The surface covered by the binder, a nanobody, was a largely helical patch on a bacterial transcriptional regulator of the HxlR family, where acidic side chains lay among hydrophobic ones beside a short loop. All structures and outcomes here were computed, and none was confirmed by experiment.

Target sequence: MIKENLKKFELIEDCPVRSVLDRVGDKWSILVITILGECGTLRFNELNAVIGTISQKMLTVTLKTLEADGLISRKIYPQVPPRVEYSLTPLGESLLPAMSLLVDWALKNMPAIQASRKEYSQRKVLV

Starting nanobody, numbered sequentially along its chain: DVQLQASGGGSVQAGGSLRLSCVASQNIDIFFALGWYRQVPGSQRERVALIVFDVILYAGSVEGRFTISRDNAKNSIYLQMNNLKPEDSAVYYCRASRNRAYWGQGTQVTVSS

At the start, the binder's CDR2 lay against target I35, C39, A49 and V50. Its CDR3 hydrogen-bonded to target E38 and formed a salt bridge with D104, while F32 of CDR1 rested on target E38 and V103. Every swap below refers to the binder.

The first trial, V55S/L57Y/R98K, left the nanobody a weaker binder in prediction. Binder V55 and L57 had covered target V50, and R98 had paired with target D104. The variant could not be placed reliably, so the loss could not be traced to any one swap.

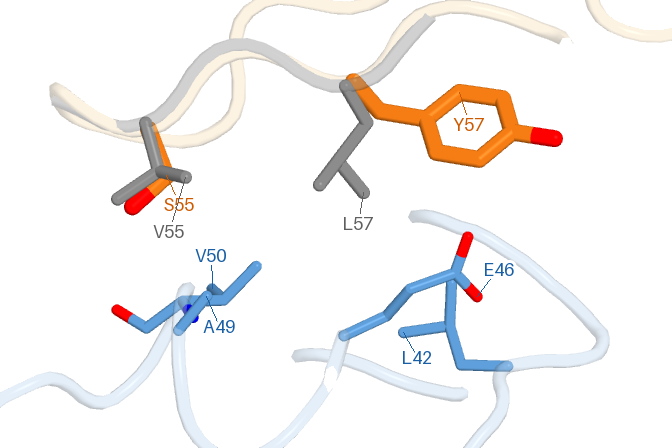
L57Y and V55S are overlaid on the earlier pose near target L42, E46, A49 and V50, with old side chains gray, new ones orange and target residues blue. Here and below, any dashes link polar atoms that lie close in one sampled model; the description keeps to bonds found in a majority of the models.

For L50T/R98K/N99S, the call was that predicted binding went down. Binder L50 had lain on target C39, and N99 on target S100. Again no dependable pose emerged. Both trials so far included R98K, but neither tested it alone.

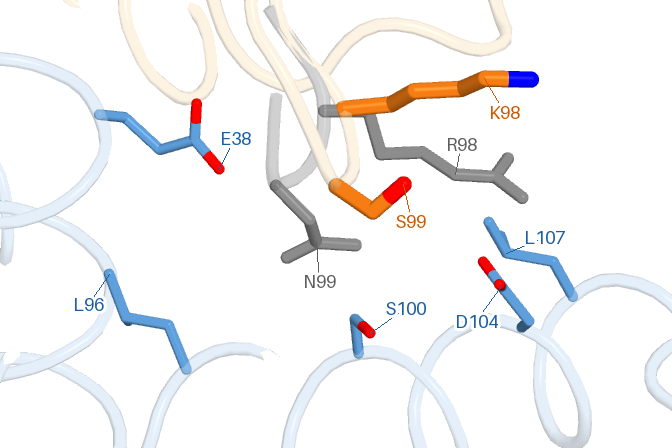
N99S and R98K are overlaid on the earlier pose near target E38, S100 and D104.

V55T/R100K pushed predicted binding upward and became the best design so far. Threonine, shaped like valine but bearing a hydroxyl, kept the contacts with target A49 and V50 and added a hydrogen bond to the A49 backbone. Binder position 100 made no lasting contact either way. T55 was thus the likelier contributor, although it was not isolated and its hydrogen bond did not persist in later models.

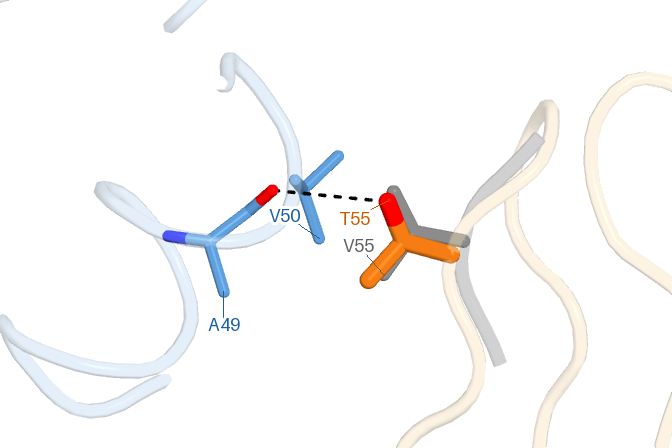
V55T is shown beside target A49 and V50.

N99Y made the nanobody a stronger predicted binder and was carried forward. The asparagine had offered a backbone hydrogen bond to target E38 and a contact with S100. Tyrosine kept both, spread across target T34, L96, M99 and V103, and hydrogen-bonded to T34. The ring probably filled a largely hydrophobic space that the shorter amide had left open.

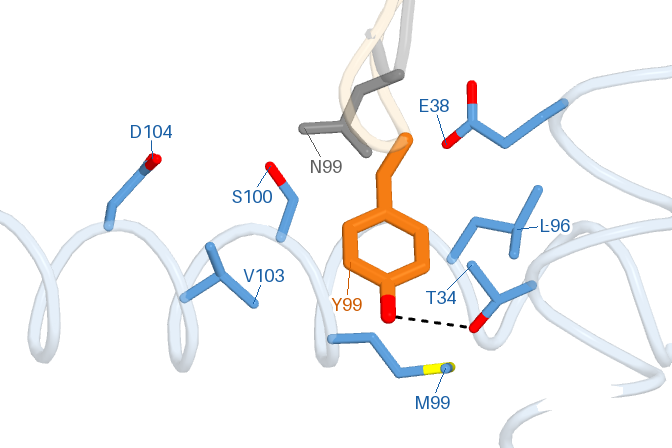
N99Y is shown among target T34, E38, L96, M99, S100 and V103.

With T55P/Y99R, modelled binding fell. Proline still touched target V50. Arginine formed a salt bridge with target D104 but gave up the tyrosine's contacts with T34, L96, M99 and V103, suggesting that a charge pair was poor compensation for that packing.

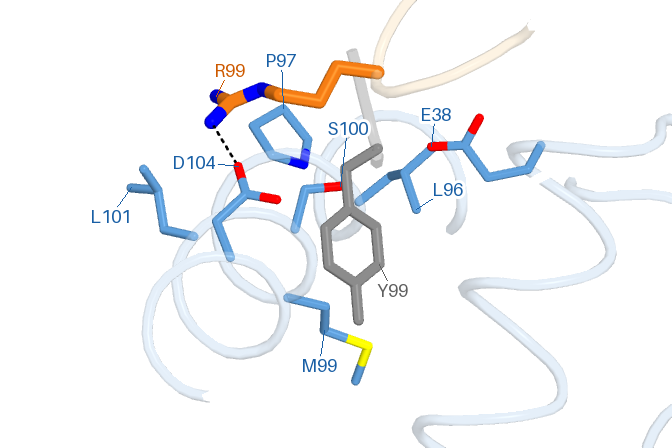
Y99R is shown near target E38, L96, S100 and D104.

I30N/T55V/Y99G drove predicted binding sharply downward, and no trustworthy pose remained. Binder I30 had made no regular contact, and valine at 55 merely restored the starting residue. Removing the whole side chain at 99 was the most plausible cause.

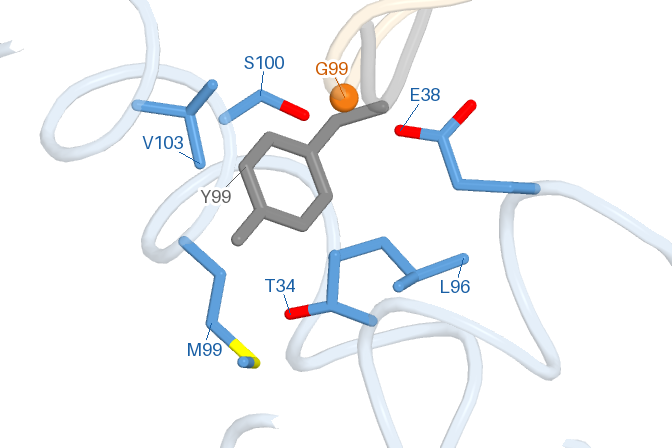
Y99G is shown with target T34, E38, L96, M99, S100 and V103.

I56T left the nanobody about as good a binder in prediction and was not kept. Although it lay between CDR2 residues that touched the target, neither isoleucine nor threonine made steady contact there.

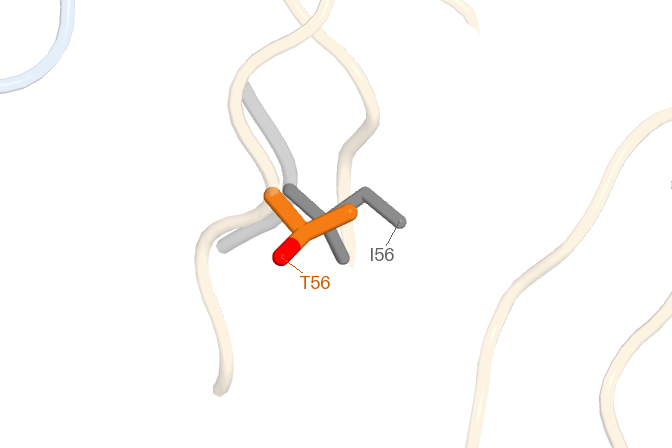
I56T is shown with no target residue close enough to draw.

The call for L50I/L57N/S97Q was a steep drop in predicted binding. Isoleucine only grazed target C39, where leucine had packed. The new asparagine hydrogen-bonded to the backbone of target A49, and the glutamine to that of G37 and E38. However, the pose shifted, and framework R47 lost its bonds to the backbone of target C39 and T41. New hydrogen bonds apparently did not make up for the altered fit.

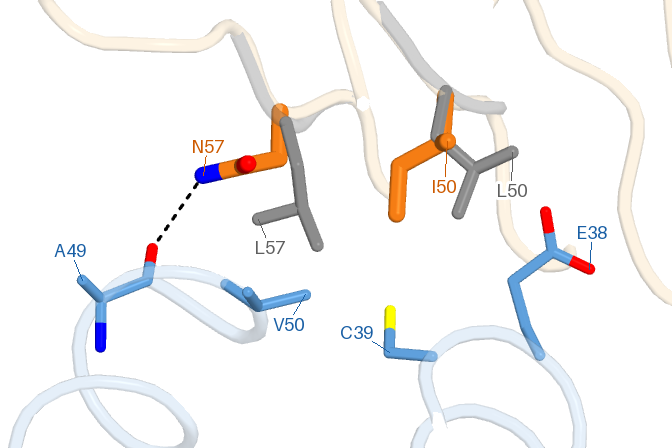
L57N and L50I are shown near target E38, C39, A49 and V50, with the old binder overlaid on the new pose.

L50F/T55S/S97G moved predicted binding essentially nowhere and was set aside. Phenylalanine still lay on target C39 and serine on V50, while glycine lost the hydrogen bond to E38. Small gains elsewhere, including binder L57 against target L42, may have offset that loss.

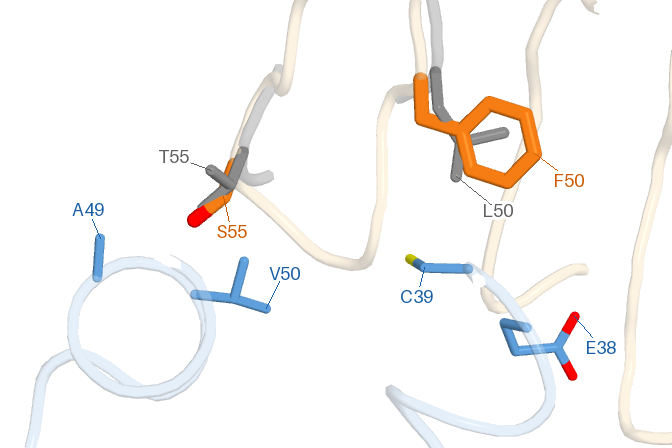
T55S and L50F are shown near target E38, C39, A49 and V50.

A33N/T55L/Y99N left a far weaker predicted binder, with no credible pose. It enlarged binder A33, which had sat against target E38, and T55, which had sat against V50, while removing the ring at 99. Crowding and lost packing could both have contributed.

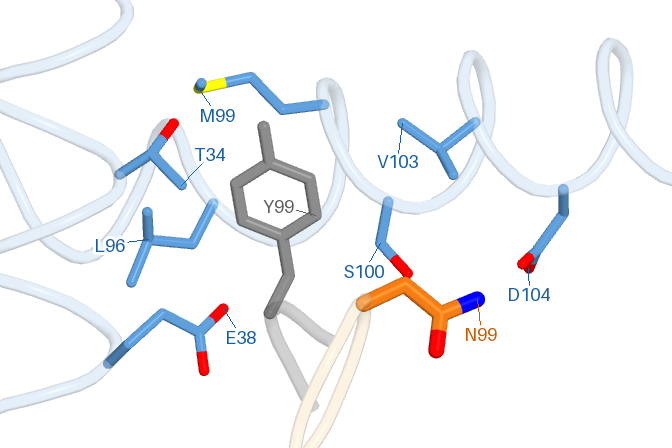
Y99N is overlaid on the earlier pose near target T34, L96, M99 and V103.

For F32M/T55V/Y99N, computed binding was down. Methionine retained the phenylalanine's contacts with target T34 and E38 but not V103, and valine touched A49 and V50. Asparagine hydrogen-bonded to target S100 yet no longer reached L96, M99 or V103, so this hydrophobic surface was probably too thinly covered.

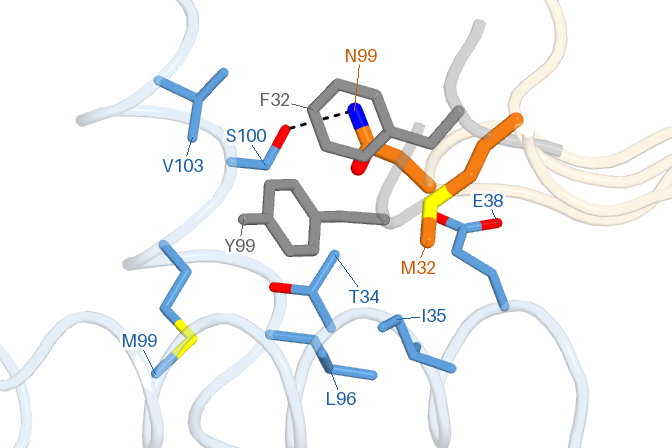
Y99N and F32M are shown near target T34, E38, L96, S100 and V103.

L57Y/S97E sent predicted binding far downward and gave no reliable pose. Glutamate replaced a serine that had hydrogen-bonded to target E38, presumably bringing like charges together. Tyrosine may also have been too bulky beside target V50, but the two effects could not be separated.

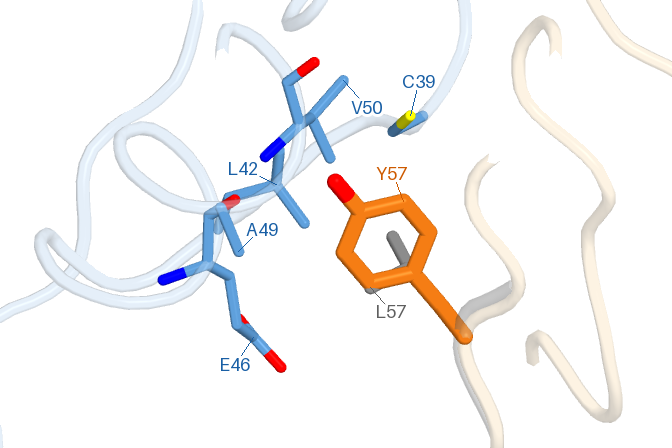
L57Y is overlaid on the earlier pose near target L42, E46, A49 and V50.

S97R gave a roughly equal predicted binder and was not adopted. Arginine exchanged the serine's hydrogen bond to target E38 for a salt bridge and packing, and also bonded to the G37 backbone. The richer contacts did not explain the flat result, though immobilizing and desolvating a long charged side chain can be costly.

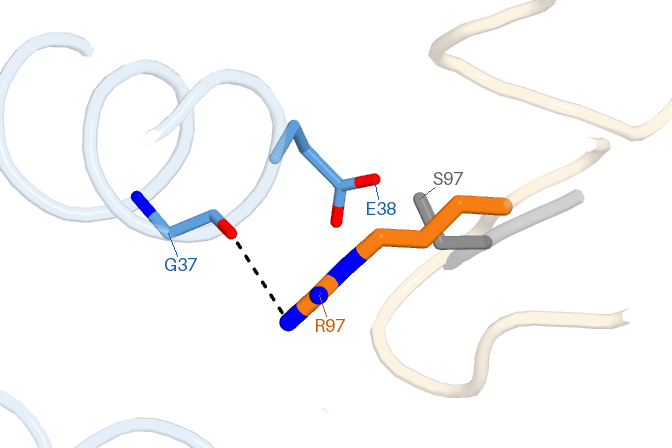
S97R is shown beside target G37 and E38.

The call for L57V was a fall in predicted binding. Leucine had packed against target V50, whereas the shorter valine only brushed V50 and E46. This single swap suggested that hydrophobic character was not enough without sufficient reach.

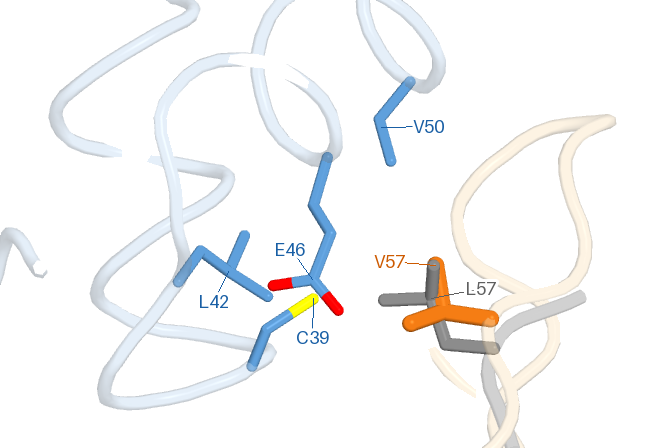
L57V is shown near target C39, L42, E46 and V50.

F32N/R98Y/A101V raised predicted binding and became the best design so far. Asparagine gave up the phenylalanine's packing on target T34 and V103 but hydrogen-bonded to E38. Tyrosine at 98 replaced the salt bridge to target D104 with a hydrogen bond, lost the contacts with V103 and L107, and bonded to E38 through its backbone. Valine at 101 scarcely reached target G37.

In the binder's framework, Y37 now bonded to the target C39 backbone in place of R47, which paired with target E46. Binder Y99 kept its packing but lost its hydrogen bond to T34. The reorganized polar network may have produced the gain, though no single swap could be credited.

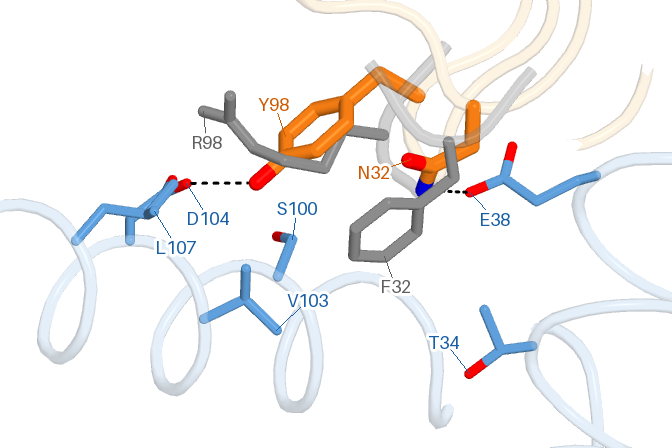
R98Y and F32N are shown near target T34, E38, V103, D104 and L107.

T55V/Y98K/Y99N left the nanobody a weaker binder in the model. Valine still touched target V50. Lysine restored a salt bridge to target D104, but the backbone bond from position 98 to E38 disappeared. Asparagine again traded the ring's broad packing for a hydrogen bond to target S100, a likely part of the loss.

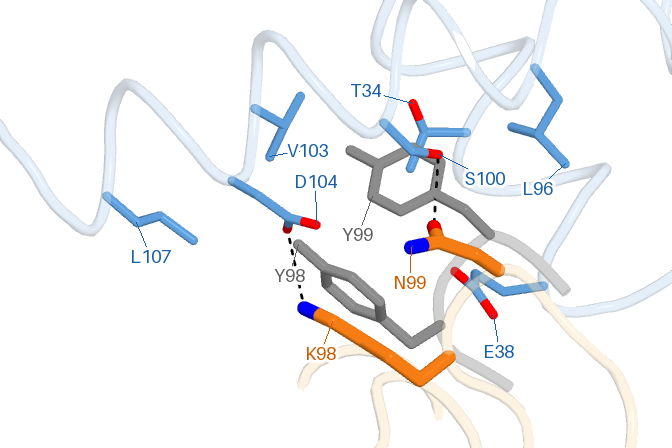
Y99N and Y98K are shown near target T34, E38, L96, S100, V103 and D104.

The best design overall carried F32N/V55T/R98Y/N99Y/R100K/A101V. It was predicted to bind far better than the starting nanobody, with a confidently modelled interface.

Final sequence: DVQLQASGGGSVQAGGSLRLSCVASQNIDIFNALGWYRQVPGSQRERVALIVFDTILYAGSVEGRFTISRDNAKNSIYLQMNNLKPEDSAVYYCRASYYKVYWGQGTQVTVSS

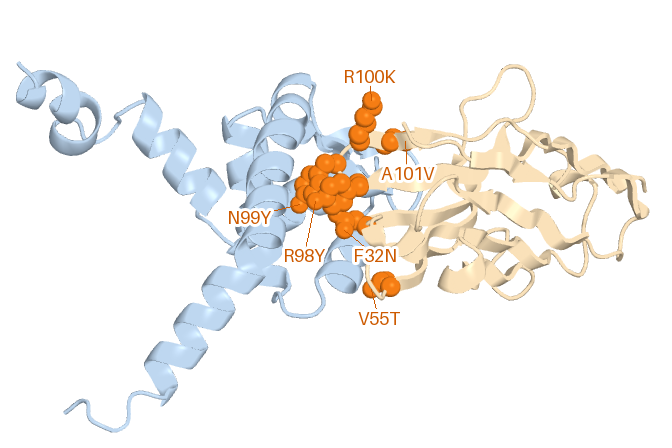
The final complex is shown with the target pale blue, the binder pale orange and the side chains that differ from the start as orange spheres.

Above all, the predictions favored tyrosine at binder position 99, covering target T34, L96, M99, S100 and V103. Every variant that replaced it fared worse, although each also carried other swaps. Around target E38 they favored a neutral hydrogen-bonding set of N32, S97 and the backbone at 98 and 99, with the Y98 side chain reaching D104. A salt bridge to either of these acids did not guarantee a gain.

On the other side of the patch, the favored arrangement placed binder L50 and V52 over target C39 and T55 and L57 over target V50. Framework Y37 and R47 held target C39, T41 and E46, and R95 held the E38 backbone. The predictions argued against shortening L57 or removing the ring at 99 and, less directly, against tyrosine at 57 or an acidic side chain at 97.